# Fitting an antibody to the helix ends of a response regulatory domain

How does an antibody grip a surface where hydrophobic side chains, charges and exposed backbone lie side by side? Covering the hydrophobic parts is usually favorable, but polar groups that lose their water need new partners. That is the problem at this site on a response regulatory domain-containing protein from Myxococcia.

Target sequence: MLNCVLAVDDDLDILMAFKDVLELEGHRVLLARGGREALELLGQGERPDVILLDLMMPDGNGWEFRDRQLADASLASIPVVVISGQGVSAREVIALGVDDYLKKPVDVERLLGAVSRFASAREEDVPHA

Starting antibody Fv: VH: QITLKESGPTLVKPTQTLTLTCSFSGFSMNTMGTVIGWIRQPPGKALEWLALINYKGETAHTTSLKTRLTISKDTSKNQVVLTMTNMDPVDTATYYCARDKFTYSPRITWDSIWGQGTTVTVSS VL: ELVLTQPPSVSAAPGQKVTISCSGSSSKLEWLEVSWYQQLPGTAPKLLIYDNSNRPSGIPDRFSGSKSGTSATLGITGLQTGDEADYYCGTWDLDVNEGVFGGGTELTVL

The structures here are computed, and every statement about binding is a prediction drawn from a modelled interface, not a measurement. Numbering is sequential along each chain. Each candidate is compared with the reference, the best design up to that point.

## The light chain at target Ala90 to Ile94

Light-chain Trp92, in CDR-L3, rests against Ala90, Arg91 and Ile94 on a target helix. What happens when W92G removes its side chain?

Result: Predicted affinity decreases. No reliable pose emerges, so the new contacts are unknown. Glycine probably leaves the helix uncovered and makes the loop more flexible.

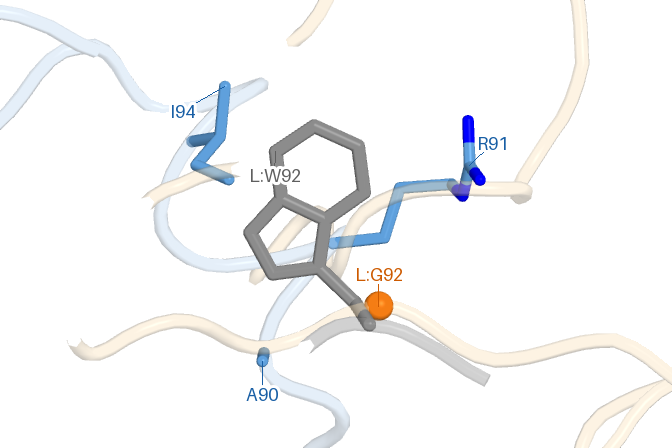
Light-chain W92G is laid onto the reference pose, with the old side chain gray, the new residue orange, and target Ala90, Arg91 and Ile94 blue. Each close-up shows one of several predicted models, with close polar atoms joined by dashes; the discussion ignores those that don't recur across predictions.

## The heavy chain around target Gly97

Heavy-chain Glu58, in CDR-H2, only grazes target Gly97 in the loop after that helix. How does the neutral amide of E58Q fare?

Result: The candidate outperforms the start in silico by a wide margin and becomes the reference. The glutamine lies against target Gly97 and hydrogen bonds to the backbone of target Val98, while heavy-chain Tyr55 also reaches that glycine. An amide likely settles against exposed backbone more easily than a carboxylate, which is costly to strip of water.

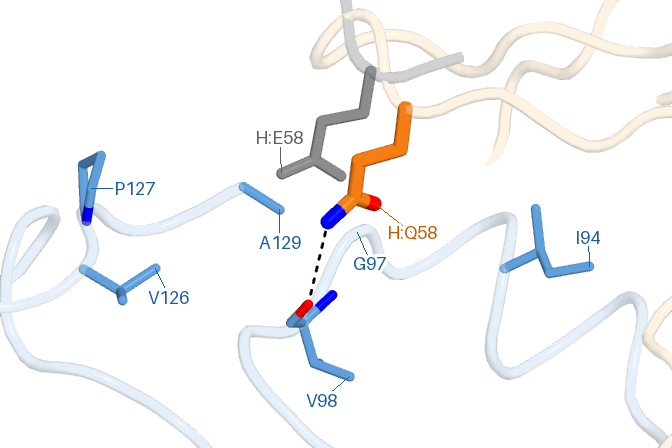
Heavy-chain E58Q is shown with target Ile94, Gly97 and Val98.

Heavy-chain Tyr55 touches target Leu70, Leu96 and Gly97 and hydrogen bonds to the Leu96 backbone. What follows when Y55F deletes its hydroxyl?

Result: Predicted affinity increases, and Y55F is carried forward. The ring keeps the same neighbors, although the hydrogen bond disappears, as does one from heavy-chain Lys56 to the target Gly97 backbone. Beside these leucines, the hydroxyl may cost more to bury than its bond repays.

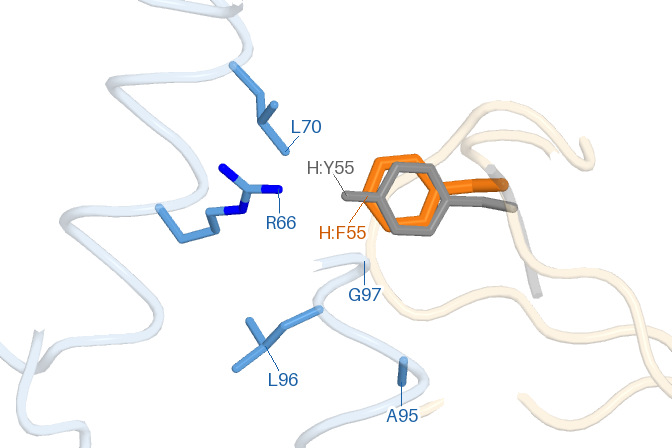
Heavy-chain Y55F appears beside target Leu70, Leu96 and Gly97.

Heavy-chain Leu52 contacts target Ile94, while heavy-chain Gln58 meets target Gly97 and Val98. What comes of L52M+Q58N, which makes the first more flexible and the second shorter?

Result: The pair is predicted to impair binding severely. Methionine finds no stable contact, asparagine only brushes the loop, and the pose shifts. Target Arg91 trades its salt bridge with heavy-chain Asp100 for one with light-chain Asp51. The shorter amide may lack the necessary reach, but the two effects are not separated.

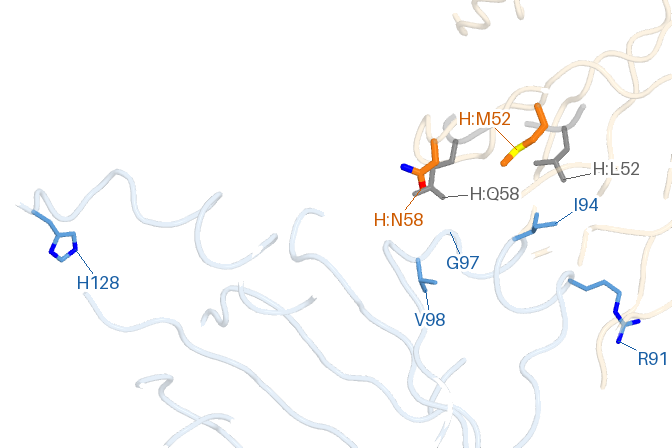
Heavy-chain L52M+Q58N is drawn with target Arg91, Ile94, Gly97 and Val98.

Heavy-chain Val35, in CDR-H1, touches target Ala95, and heavy-chain Phe55 covers target Leu70, Leu96 and Gly97. How does V35I+F55T compare?

Result: It underperforms greatly in silico. Isoleucine still meets target Ala95, but threonine loses the ring's contacts and the antibody shifts. Uncovering the leucines is a plausible cause, though the larger isoleucine could contribute.

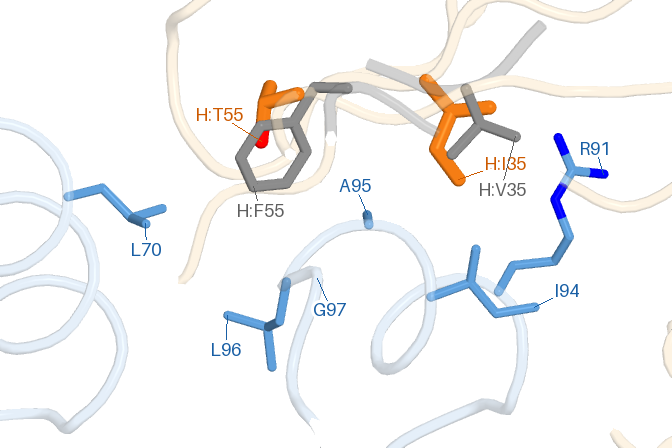
Heavy-chain V35I+F55T is shown with target Leu70, Ala95, Leu96 and Gly97.

## Across the helices bearing target Trp63 and Arg91

Heavy-chain Tyr104, in CDR-H3, lies against target Asn61 and Trp63, and light-chain Trp92 against target Ala90, Arg91 and Ile94. What does heavy-chain Y104F + light-chain W92E do?

Result: Predicted affinity decreases. Phenylalanine contacts target Trp63 and Leu96. Glutamate keeps target Ala90 and forms a salt bridge with Arg91, but gives up Ile94. Together with the glycine candidate, this suggests that light-chain position 92 needs hydrophobic bulk, although the heavy-chain substitution may share the blame.

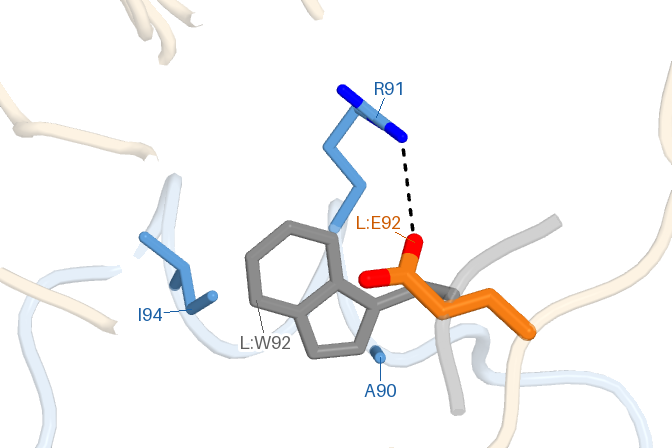
Light-chain W92E appears with target Ala90, Arg91 and Ile94.

Heavy-chain Phe102, also in CDR-H3, sits among target Trp63, Arg91 and Ala95. What if F102L exchanges its ring for a branched side chain?

Result: Predicted affinity is about the same, and the reference stays. Leucine keeps those contacts and adds target Glu92, while light-chain Trp92 loses touch with target Arg91. Aromaticity seems unnecessary here.

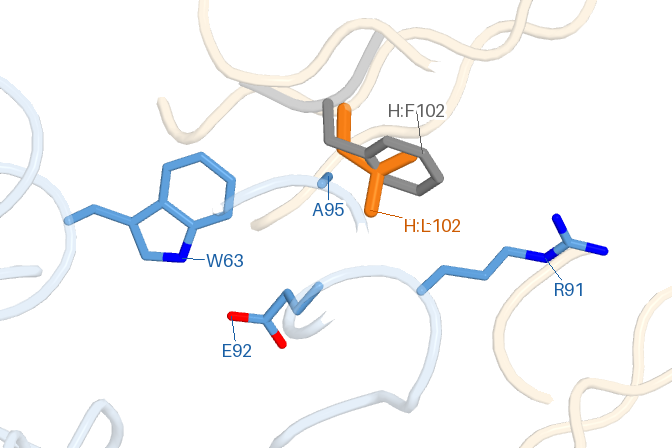
Heavy-chain F102L is drawn among target Trp63, Arg91, Glu92 and Ala95.

Heavy-chain Leu52 leans on target Ile94. How does the rigid proline of L52P fare?

Result: The candidate ties with the reference in silico and is not kept. Proline only skims target Arg91, but heavy-chain Val35 now reaches target Ile94 and heavy-chain Trp49 meets the arginine. Heavy-chain Gln58 loses its hydrogen bond to the target backbone as heavy-chain Lys56 gains one. Neighbors apparently compensate, so neither the leucine nor that glutamine bond looks indispensable.

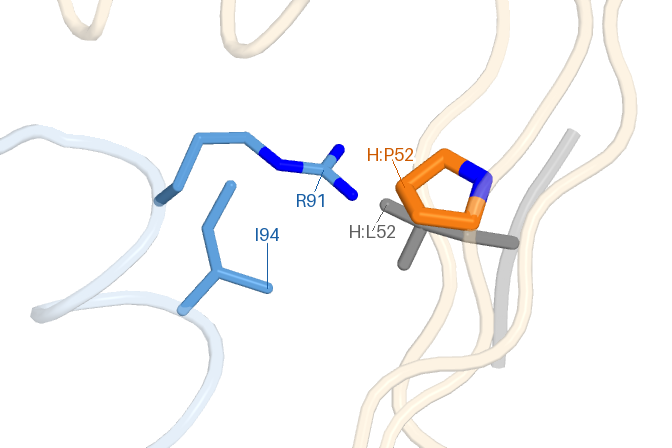
Heavy-chain L52P is shown near target Arg91 and Ile94.

Heavy-chain Asp100 forms a salt bridge with target Arg91, and heavy-chain Phe102 touches target Trp63, Arg91 and Ala95. What is the effect of D100Q+F102H?

Result: Predicted binding hardly changes, so the reference stands. Glutamine makes no lasting contact, while histidine keeps the old ring's partners and adds target Glu92. Light-chain Asp51 takes over the salt bridge, and heavy-chain Tyr104 hydrogen bonds to target Asp67, which may offset the loss.

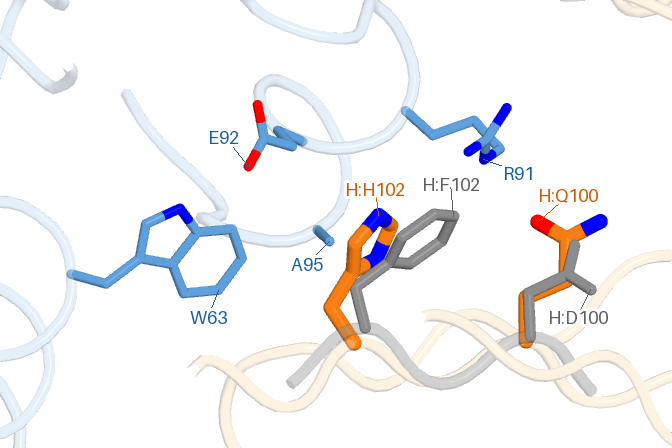
Heavy-chain D100Q+F102H appears with target Trp63, Arg91, Glu92 and Ala95.

Heavy-chain Asn54 hydrogen bonds to the backbone of target Ile94, and the adjacent phenylalanine covers target Leu70, Leu96 and Gly97. What happens when heavy-chain N54W+F55A moves the aromatic bulk one position earlier?

Result: Predicted affinity decreases sharply, and there is no trustworthy pose to inspect. Tryptophan may crowd the helix end while alanine leaves the leucines bare, but either could dominate.

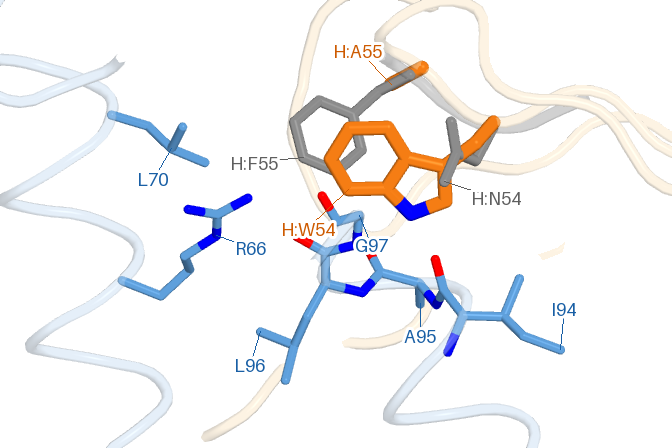
Heavy-chain N54W+F55A is laid onto the reference pose beside target Leu70, Ile94, Leu96 and Gly97.

Heavy-chain Trp110 and light-chain Trp92 both press on target Arg91, and the latter also covers target Ala90 and Ile94. What comes of shrinking both, with heavy-chain W110L + light-chain W92F?

Result: The pair is predicted to improve binding, and both substitutions join the reference. Leucine has no persistent target contact, and phenylalanine keeps target Ala90 and Ile94 while releasing Arg91. Heavy-chain Tyr104 gains a hydrogen bond to target Asp67. Less crowding around the arginine, with the hydrophobic cover preserved, could explain the gain, but neither substitution can be credited alone.

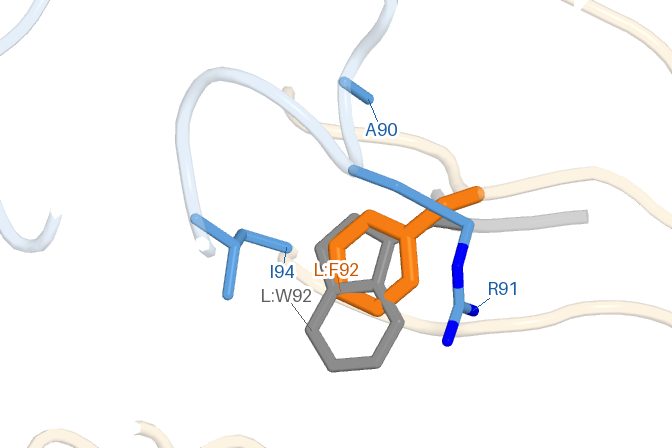
Light-chain W92F is shown against target Ala90, Arg91 and Ile94.

Light-chain Leu94 contacts target Ala90, Val93 and Ile94, plus Tyr101 on a target strand, to which its backbone also hydrogen bonds. How does L94M compare?

Result: The two designs are level in silico, and leucine stays. Methionine retains target Ala90, Val93 and Tyr101, without the Ile94 contact or the hydrogen bond. A similarly sized hydrophobic side chain appears sufficient.

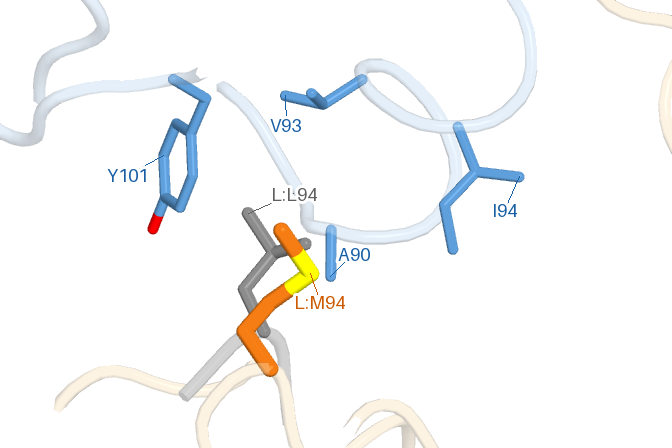
Light-chain L94M is drawn with target Ala90, Val93, Ile94 and Tyr101.

Heavy-chain Ile108, in CDR-H3, touches target Gly60, Trp63 and Glu92. What does I108P do?

Result: Predicted affinity holds roughly steady, leaving the reference in place. Proline touches only target Glu92, and heavy-chain Tyr104 loses its hydrogen bond to target Asp67. The lost contacts probably contribute little.

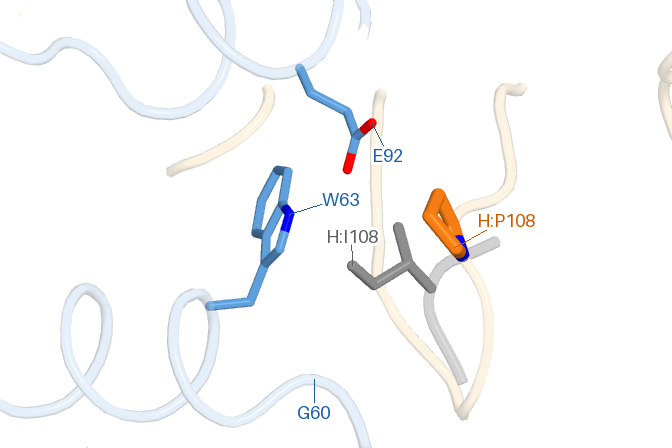
Heavy-chain I108P appears beside target Gly60, Trp63 and Glu92.

## Target Ile94, Ala95 and the surrounding surface

Heavy-chain Asn54 offers a hydrogen bond to the target Ile94 backbone. What if N54V puts a nonpolar side chain of similar size there?

Result: The candidate underperforms in silico. Valine makes only glancing contact with target Ile94, Ala95 and Gly97. Heavy-chain Gln58 gains a bond to the target Gly97 backbone, while heavy-chain Tyr104 leaves target Asp67. The likely cost is a backbone group at the helix end deprived of its partner.

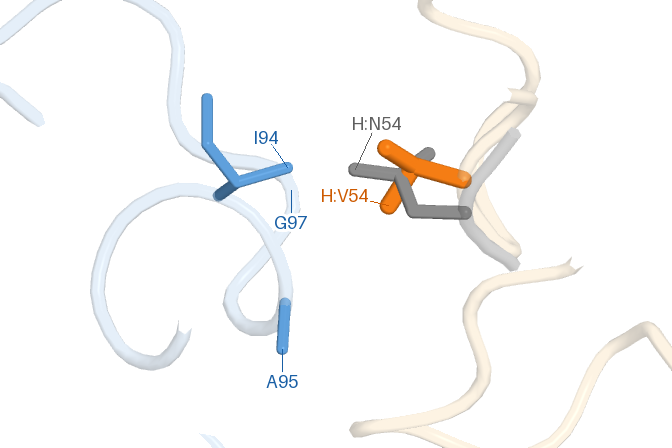
Heavy-chain N54V is shown with target Ile94, Ala95 and Gly97.

Light-chain Glu33, in CDR-L1, rests on target Ser89 just before the helix. How does the shorter acid of E33D fare?

Result: It is predicted to leave binding essentially unchanged and is not adopted. Aspartate keeps target Ser89 and hydrogen bonds to the Ala90 backbone, while light-chain Asp51 loses its bond to that serine. The gain and loss may cancel.

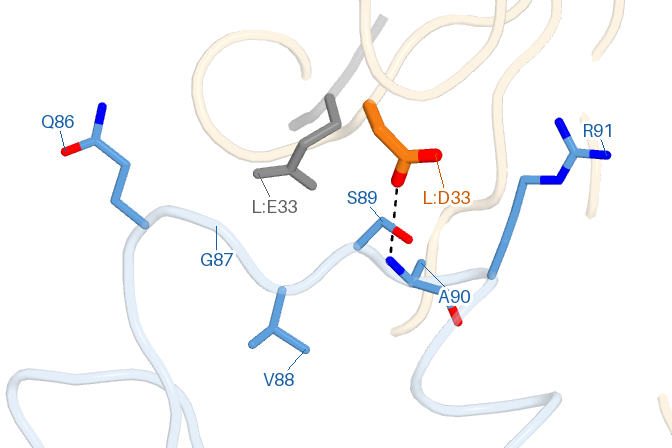
Light-chain E33D is drawn along target Gln86 to Arg91.

Heavy-chain Tyr104 now contacts target Trp63, Glu64 and Asp67, and heavy-chain Ile108 contacts target Gly60, Trp63 and Glu92. What follows from the more polar Y104N+I108R?

Result: The candidate roughly matches the reference in silico and does not replace it. Asparagine has no stable contact, arginine lies against target Trp63, and light-chain Tyr50 reaches target Arg91. This stretch of CDR-H3 seems tolerant, though opposing effects could be hidden in the pair.

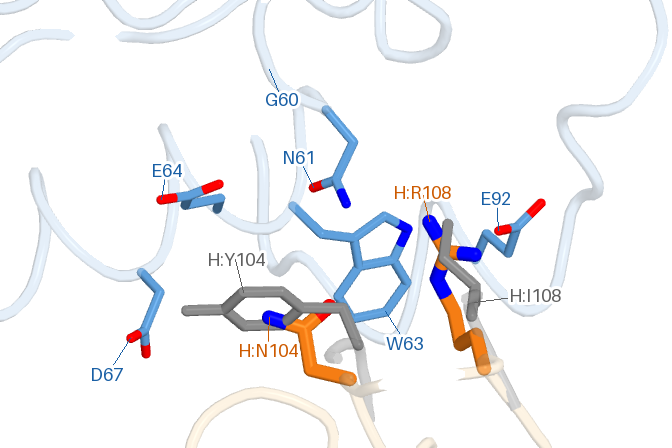
Heavy-chain Y104N+I108R appears with target Gly60, Trp63, Glu64, Asp67 and Glu92.

Heavy-chain Gly33, in CDR-H1, hydrogen bonds backbone to backbone with target Ala95, whereas light-chain Glu30 has no regular target partner. What does heavy-chain G33I + light-chain E30D do?

Result: Predicted affinity decreases steeply. Isoleucine touches target Trp63 and Ala95, but the backbone bond is gone, and the aspartate remains out of steady contact. A branched side chain probably holds the backbones apart, although G33I is not tested alone.

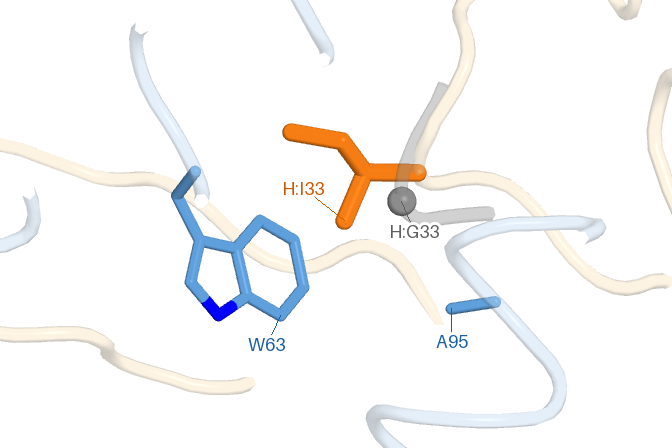
Heavy-chain G33I is shown beside target Trp63 and Ala95.

## The whole interface

The best design carries heavy-chain Y55F+E58Q+W110L and light-chain W92F. It far outperforms the start in silico, and its interface is modelled with confidence.

Final sequence: VH: QITLKESGPTLVKPTQTLTLTCSFSGFSMNTMGTVIGWIRQPPGKALEWLALINFKGQTAHTTSLKTRLTISKDTSKNQVVLTMTNMDPVDTATYYCARDKFTYSPRITLDSIWGQGTTVTVSS VL: ELVLTQPPSVSAAPGQKVTISCSGSSSKLEWLEVSWYQQLPGTAPKLLIYDNSNRPSGIPDRFSGSKSGTSATLGITGLQTGDEADYYCGTFDLDVNEGVFGGGTELTVL

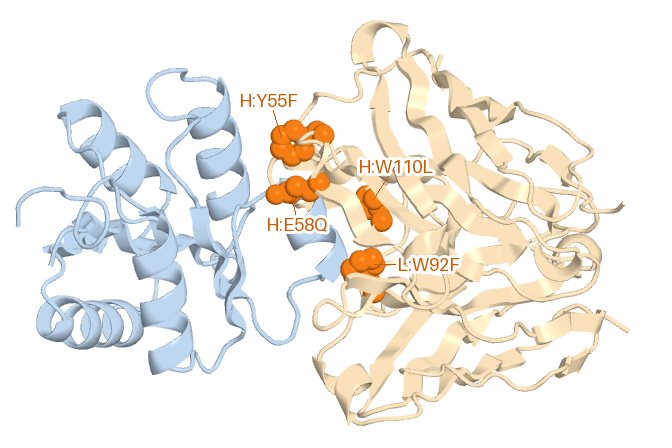
The final complex shows the target in pale blue and the antibody in pale orange, with side chains that differ from the start as orange spheres.

The predictions favor hydrophobic cover on either side of the target's helix end. Phenylalanine at heavy-chain position 55 suits target Leu70 and Leu96. Phenylalanine at light-chain position 92, tested together with heavy-chain Leu110, suits target Ala90 and Ile94, and leucine or methionine at light-chain position 94 extends that cover to target Tyr101.

Along the target backbone from Ile94 to Val98, they favor close approach and neutral polar partners: heavy-chain Gly33, Asn54 and Gln58. Heavy-chain positions 100, 102, 104 and 108 appear more forgiving, and heavy-chain position 52 accepts proline.

The predictions argue against stripping or charging light-chain position 92, and against making heavy-chain position 54 nonpolar. Paired substitutions also caution against bulk at heavy-chain position 33 and shorter side chains at heavy-chain positions 55 and 58. They favor a new hydrogen bond or salt bridge only when it is worth more than the packing and hydration given up to make it.